# Edits to a nanobody against a Bacillota HEPN domain-containing protein

Target, a HEPN domain-containing protein from Bacillota: MGVENLLQKSEDNFKTASWAERNNLYDAAVSRYYYSLYEKIIYISKKKGFYTKPPSGQDSHVFTINEFTNNLLSSLPPQEVAKLSPMFKLKRLRVDADYNEDRIDNKNEFNLAFKFYFNSINEVLDKLV

Starting nanobody, numbered sequentially along the chain: EVQLVESGGGVVQPGGSLRLSCVASRIIFNSNFMAWYRQTPGNQRDWLATIYIGDITDYADSVKGRFTVSRDNAKNTVYLQMNSLRPEDTALYYCRDLAYEYWGQGTLVTVSS

This is the structural model for those sequences.
Amino acid sequence: MGVENLLQKSEDNFKTASWAERNNLYDAAVSRYYYSLYEKIIYISKKKGFYTKPPSGQDSHVFTINEFTNNLLSSLPPQEVAKLSPMFKLKRLRVDADYNEDRIDNKNEFNLAFKFYFNSINEVLDKLV
Amino acid sequence: EVQLVESGGGVVQPGGSLRLSCVASRIIFNSNFMAWYRQTPGNQRDWLATIYIGDITDYADSVKGRFTVSRDNAKNTVYLQMNSLRPEDTALYYCRDLAYEYWGQGTLVTVSS
């Protein structure tokens, strides 16, 4: 099925991010970890039958994350869905990592700002894969 | 380019109520990870409440049962309903976008007899 390719892309991005992290390339790690989550969100949305293509003129990531979480409220405890709220912070951090002049150049900064939230969100998403 | 604007502060007697509003300037900043804080002179900003996806909320013990955070996504607005106000609730109140870590300018609440 074509949708299973999306999960494979998410796993490829996770592996790439893990390599970048081990080599202290934290901006690249943020970018690839974020997309591993975002692709997993789209995969789950499609597999569960509630994916909606983002309308033009809106931020497609924000739209997709909102649609995903709103649809999960009918099937998951609200406390589990609430763990996905930091996804909006990770989206902002990915934009910063890709385009901002400032670099993330130490592991503690990466762990506190990004990796903590990544692990929490990824744990929720992996239950749904 | 993102601005958060708080309003609704004012002077109120003990036991009174106020409703604060926080309006975001851009639709791409939504209310799914927002918080309220307050600050008295010379002190750190104290966390009061957070609103998450699905209208899940969490409150500091000092305000639990008296304050309620809510939102209206169509208006890009988060609210703080404050009931049973006490003199120690006198402070400058801020909303915060936890995703972008922006602060508003604050709105002053004074509770005095």
């Amino acid at each position: 099925m074509g949708v299973e390719n999306l999960l494979q892309k998410s796993e490829d991005n996770f592996k790439t991010a893990s390599w970048a992290e081990r080599n202290n390339l934290y901006d690249a790690a943020v970018s690839r970890y974020y997309y591993s989550l975002y692709e997993k969100i789209i995969y789950i949305s499609k597999k569960k039958g509630f994916y909606t293509k983002p309308p033009s003129g809106q931020d497609s990531h924000v739209f997709t994350i909102n649609e995903f979480t709103n649809n999960l409220l009918s099937s998951l405890p609200p406390q589990e869905v609430a763990k996905l709220s930091p996804m909006f912070k990770l989206k902002r951090l990915r934009v910063d990592a890709d385009y901002n002049e400032d670099r993330i150049d130490n592991k503690n900064e990466f762990n506190l700002a990004f990796k903590f939230y990544f692990n929490s969100i990824n744990e929720v998403l992996d239950k749904l894969v | 380019e993102v601005q958060l604007v708080e309003s609704g502060g004012g002077v109120v007697q003990p036991g009174g109520s106020l409703r604060l509003s926080c309006v975001a300037s851009r639709i791409i900043f939504n209310s799914n990870f927002m918080a309220w804080y307050r600050q008295t002179p010379g002190n750190q900003r104290d966390w009061l409440a957070t609103i998450y996806i699905g209208d899940i909320t969490d409150y500091a013990d000092s305000v639990k049962g008296r304050f309620t955070v809510s939102r209206d996504n169509a208006k890009n607005t988060v609210y703080l309903q404050m009931n049973s106000l006490r003199p120690e609730d006198t402070a400058l109140y801020y909303c915060r976008d936890l995703a972008y870590e922006y602060w508003g300018q604050g709105t002053l609440v004074t509770v005095s007899s």

All structures and outcomes below were predicted computationally, and none was tested by experiment.

1. The first design combined F33S in CDR1 with G54W in CDR2. F33 had packed against target S85 and P86, while G54 had grazed target L73. Computed binding fell sharply, and the starting design was kept. The variant had no reliable pose, and the effect of removing one ring could not be separated from that of adding another.

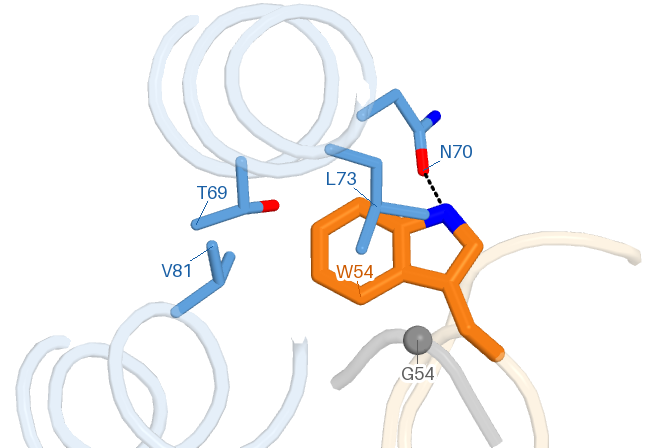
G54W near target T69, N70, L73 and V81, with the old side chain in gray, the new one in orange and target residues in blue. These views use one predicted model apiece and draw its polar contacts as dashes; the discussion ignores those that don't recur across predictions.

2. G54R alone replaced the glycine beside target L73. The edit was predicted to destabilize the complex severely and was dropped. No new contacts could be assigned, but this position may lack room for a large side chain or need glycine's backbone flexibility.

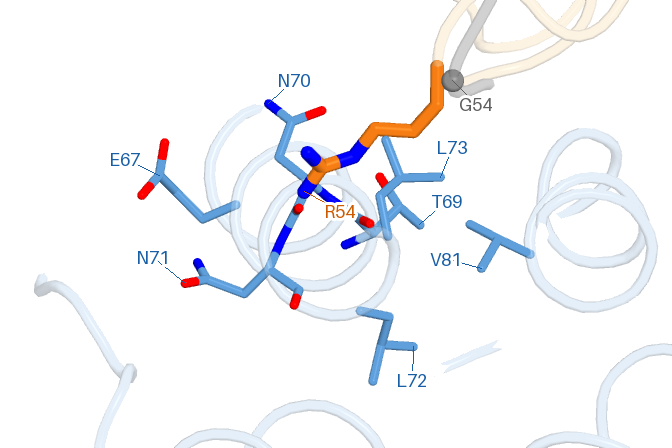
G54R overlaid on the earlier pose, near target T69, N70, L73 and V81.

3. I53L altered a CDR2 residue that lay against target T69, L84, S85 and F88 and formed a backbone hydrogen bond to S85. Computed binding went far down, so I53 stayed. The binder could not be placed with confidence. Since leucine matches isoleucine in size and hydrophobicity, the position of the branch probably mattered.

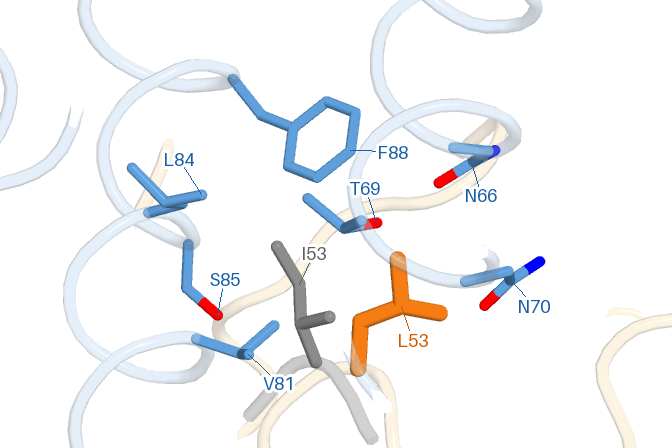
I53L overlaid on the earlier pose, near target T69, L84, S85 and F88.

4. F33P was paired with Y100F in CDR3, changing residues that touched target S85 and P86, and target R92, respectively. A large predicted destabilization ruled the pair out. Proline may have distorted the backbone, or the tyrosine hydroxyl may have mattered, but no dependable pose was available to tell.

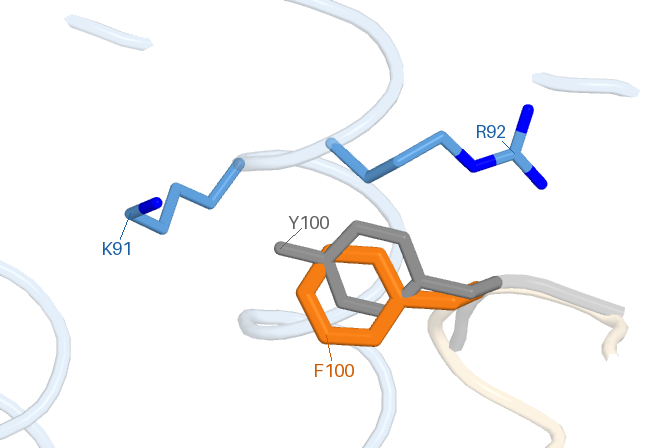
Y100F overlaid on the earlier pose, beside target K91 and R92.

5. I53F put an aromatic ring where isoleucine had met target T69, L84, S85 and F88. Computed binding dropped steeply, and the edit was discarded. Its contacts were uncertain, though the result again suggested that this helical surface favored a particular shape over hydrophobicity alone.

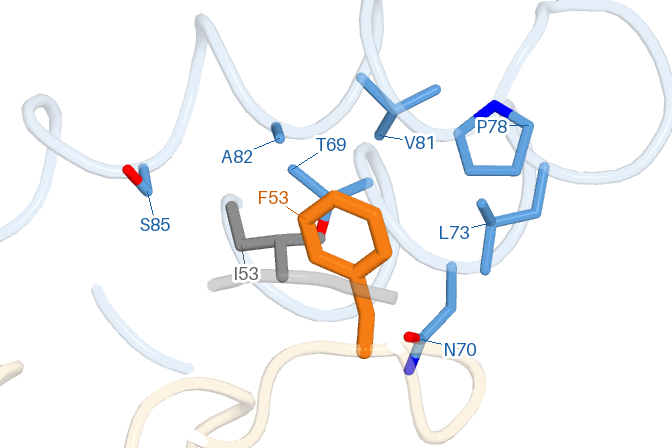
I53F among target T69, N70, L73, V81 and S85.

6. The next design joined N30G in CDR1 to I53F. Both original residues had touched target F88, with I53 also covering T69, L84 and S85. The pair was predicted to destabilize the complex greatly and was not kept. The binding geometry was unresolved, but I53F could have accounted for the loss, as it had by itself.

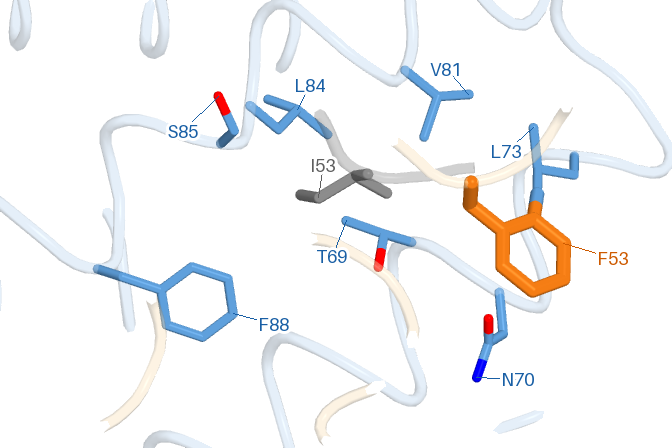
I53F with target T69, L73, L84, S85 and F88.

7. N30Y and F33L were combined with Y52W in CDR2. On the target, N30 had contacted F88, F33 had contacted S85 and P86, and Y52 had rested on A82 and S85. Computed binding went down, leaving the start as the best design so far. With three edits and no trustworthy pose, the cause remained open.

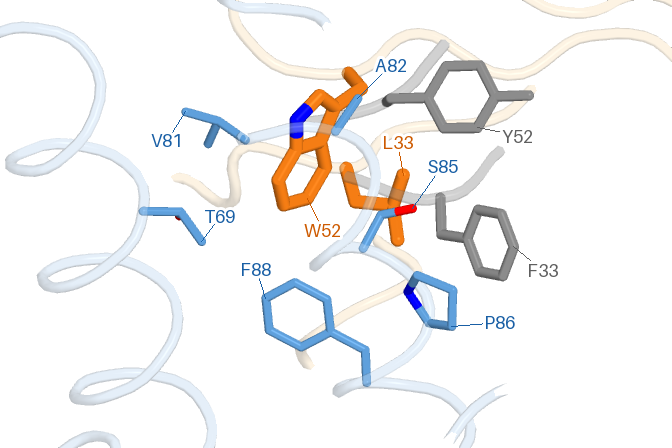
Y52W and F33L near target A82, S85, P86 and F88.

8. F33R alone replaced the ring lying on target S85 and P86. The result was a large fall in computed binding, and F33 was retained. No contacts could be established. A long, positive side chain may have been a poor match for a helix that also carried target K89 and R92.

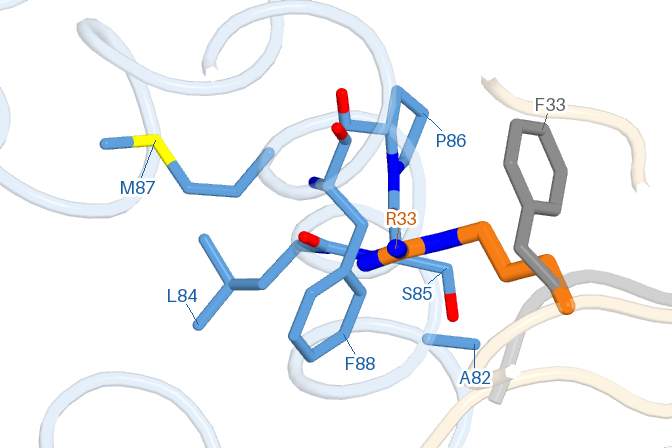
F33R overlaid on the earlier pose, near target A82, S85, P86 and F88.

9. S31T in CDR1 accompanied I56V in CDR2. S31 had made no consistent contact, and I56 had packed against target P78 and A82. The edits were predicted to stabilize the complex, and both were carried forward. T31 brushed target V62 and N66, while V56 kept the old contacts and added target Q79. Binder I53 gained packing with target N70, as did binder E101 with target R92, although binder N32 lost its hydrogen bond to target N66. The smaller valine may have let the loops settle differently, but neither edit was tested alone.

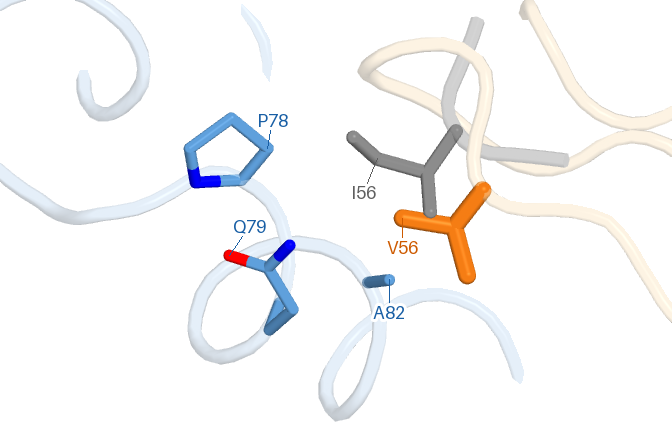
I56V beside target P78, Q79 and A82.

10. On this new background, G54L replaced a glycine in light contact with target L73 and P78. Computed binding decreased greatly, and the edit was rejected. The pose was unreliable. Even a hydrophobic residue beside hydrophobic neighbors fared like tryptophan and arginine, consistent with tight space or a backbone that needed glycine.

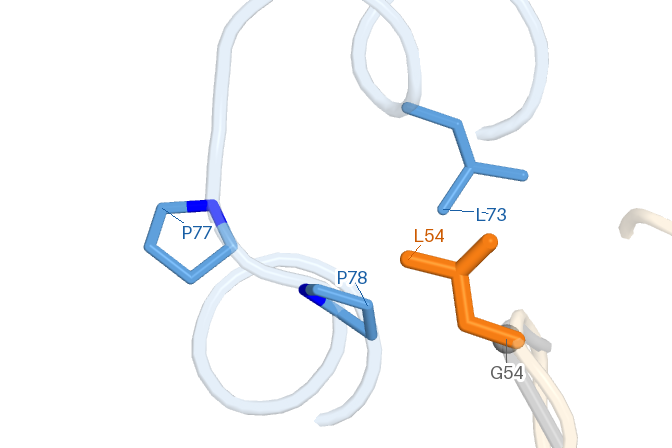
G54L overlaid on the earlier pose, near target L73, P77 and P78.

11. N30R changed a residue that, in the best design so far, made backbone hydrogen bonds to target N66 and N70. Computed binding went up, and the edit was adopted. R30 packed along both asparagines and formed a salt bridge with target E67, while binder N32 regained its hydrogen bond to target N66. Arginine's reach and charge plausibly helped, although the restored bond may also have contributed.

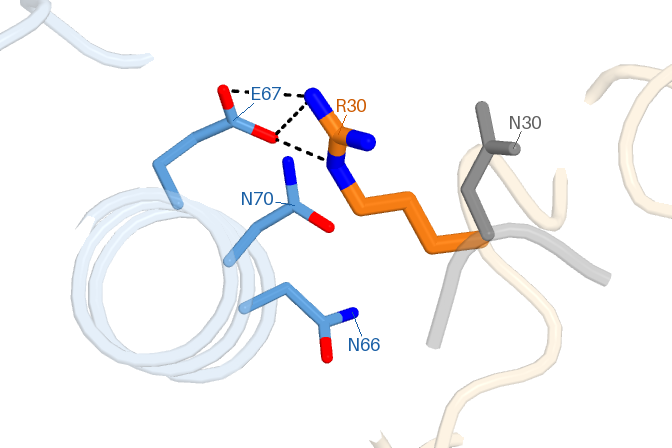
N30R with target N66, E67 and N70.

12. F29Y added a hydroxyl to a CDR1 ring that sat against target P55, Q58 and F63. Computed binding was essentially unchanged, so design 11 remained the best design so far. Y29 had no persistent target contact, which suggested that the original ring's packing contributed little.

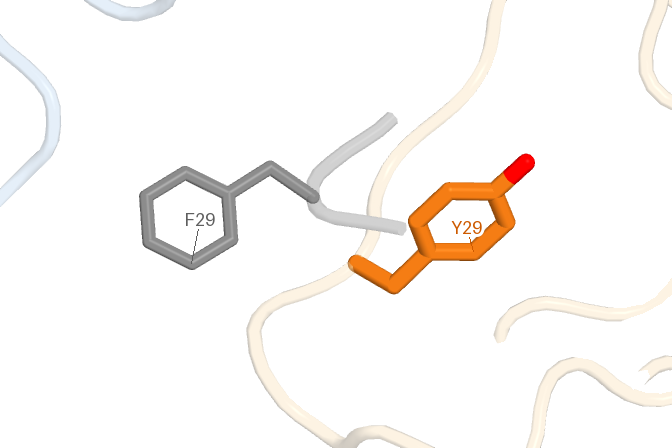
F29Y with the old binder overlaid on the new pose and no target residue near enough to draw.

13. E101D shortened the CDR3 side chain that packed against target R92 and formed a salt bridge with it. This was predicted to destabilize the complex, and E101 was kept. D101 still touched R92 but lost the salt bridge. Binder L98 gained a backbone hydrogen bond to R92, and binder R30 lost its packing against target N66. Aspartate was probably too short to pair its charge as glutamate had.

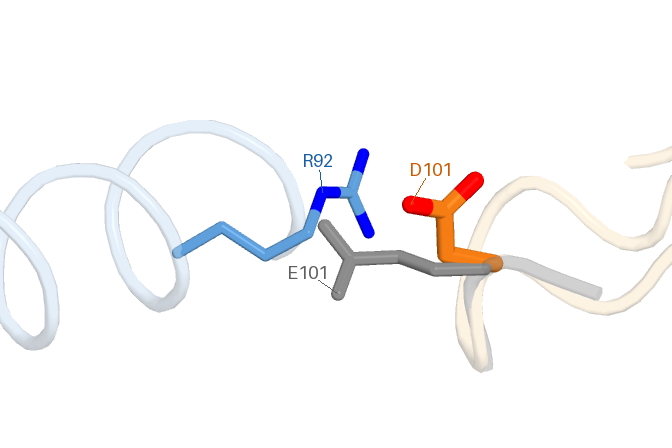
E101D beside target R92.

14. I53R introduced a charge where isoleucine now lay against target T69, N70, L73 and V81. Computed binding fell far below that of the best design so far, and the edit was set aside. No convincing pose emerged. Arginine's length and the cost of burying its charge beside leucine and valine were likely causes.

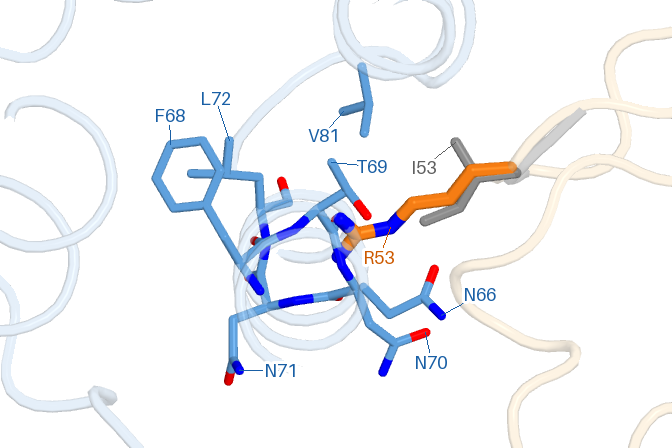
I53R overlaid on the earlier pose, near target N66, T69, N70 and V81.

15. F29W enlarged the ring touching target P55, Q58 and F63, while Y52T removed the ring on target A82 and S85. Together they were predicted to destabilize the complex strongly, and neither was retained. New contacts could not be determined. Lost tyrosine packing was one possible explanation, and crowding by W29 another.

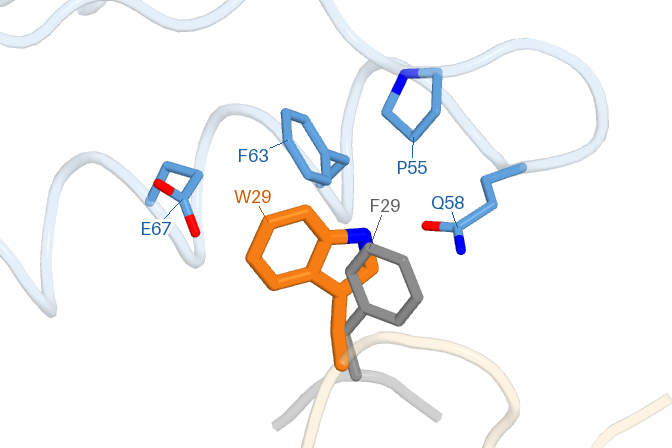
F29W near target P55, Q58, F63 and E67.

16. F29K and Y52W changed the same two residues, the first facing target P55, Q58 and F63 and the second target A82 and S85. A steep drop in computed binding left design 11 in place. The pose was again uncertain. Every design that replaced Y52 had lost ground, hinting at a preference for tyrosine, but each also carried other edits.

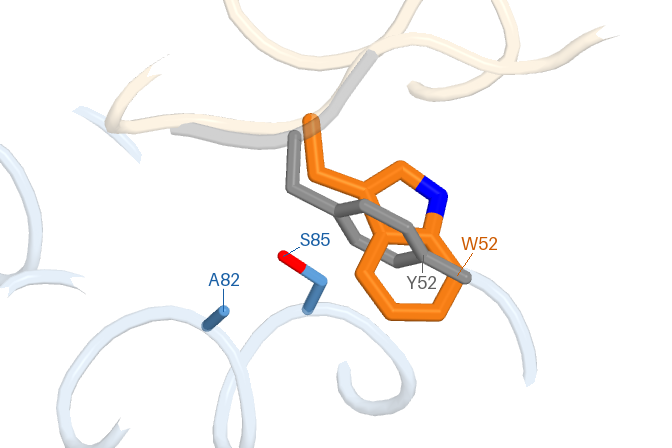
Y52W beside target A82 and S85.

17. F29N, R30S and F33N placed small polar residues in CDR1. F29 had touched target P55, Q58 and F63, R30 had engaged target N66, E67 and N70, and F33 had rested on target S85 and F88. Computed binding rose, and all three edits were kept. N29 only grazed target Q58, and S30, without the salt bridge, only grazed target N66. N33 formed a hydrogen bond to target S85, and binder Y100 gained packing against target D59. A compact amide suits a serine hydroxyl, and the new contacts may have outweighed those lost, but no single edit could be credited.

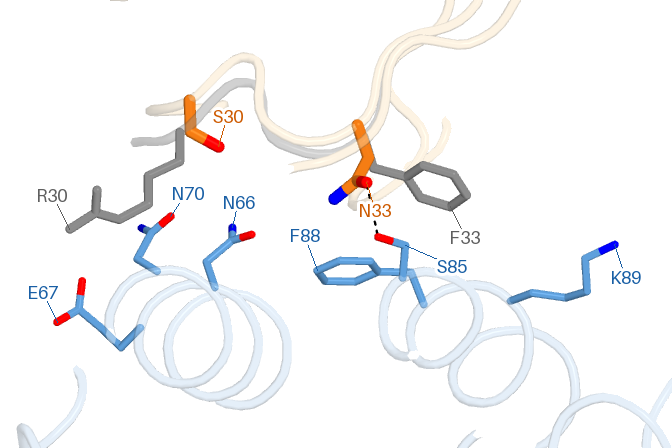
F33N and R30S with target N66, E67, N70, S85 and F88.

Design 17 was the best overall, carrying F29N, N30S, S31T, F33N and I56V relative to the start. Its computed binding was far above that of the starting nanobody, and its interface was predicted with moderate confidence.

Final sequence: EVQLVESGGGVVQPGGSLRLSCVASRIINSTNNMAWYRQTPGNQRDWLATIYIGDVTDYADSVKGRFTVSRDNAKNTVYLQMNSLRPEDTALYYCRDLAYEYWGQGTLVTVSS

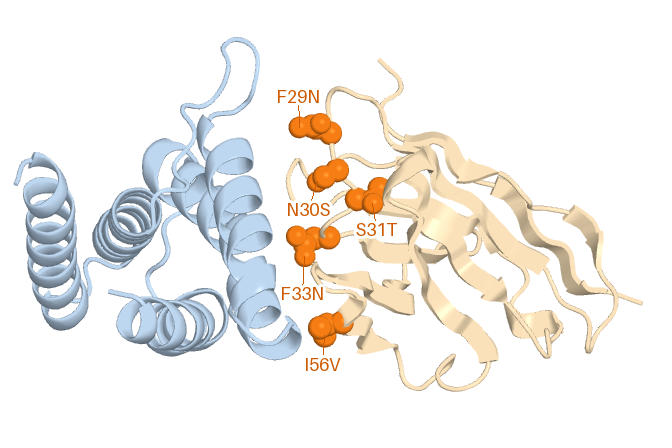
The final complex, with the target in pale blue, the binder in pale orange and side chains that differ from the start as orange spheres.

Overall, the predictions favored closely fitted CDR2 packing on the target's helices. That meant isoleucine at binder position 53 against target T69, N70, L73 and V81, with glycine at 54. Valine at 56 against target P78, Q79 and A82, and tyrosine at 52 against target S85, were also favored, though only on evidence from combined edits. In CDR3, the predictions preferred glutamate at 101, long enough for a salt bridge with target R92, while binder A99 packed against target F88 and binder Y100 against target D59 and V62.

In CDR1, the best modelled arrangement used small polar side chains, with N32 hydrogen bonding to target N66 and N70, and N33 to target S85. The rings at 29 and 33 and the arginine at 30 were dispensable when replaced together. The predictions argued against leucine, phenylalanine or arginine at 53, bulky residues at 54, arginine at 33 and a shorter acid at 101.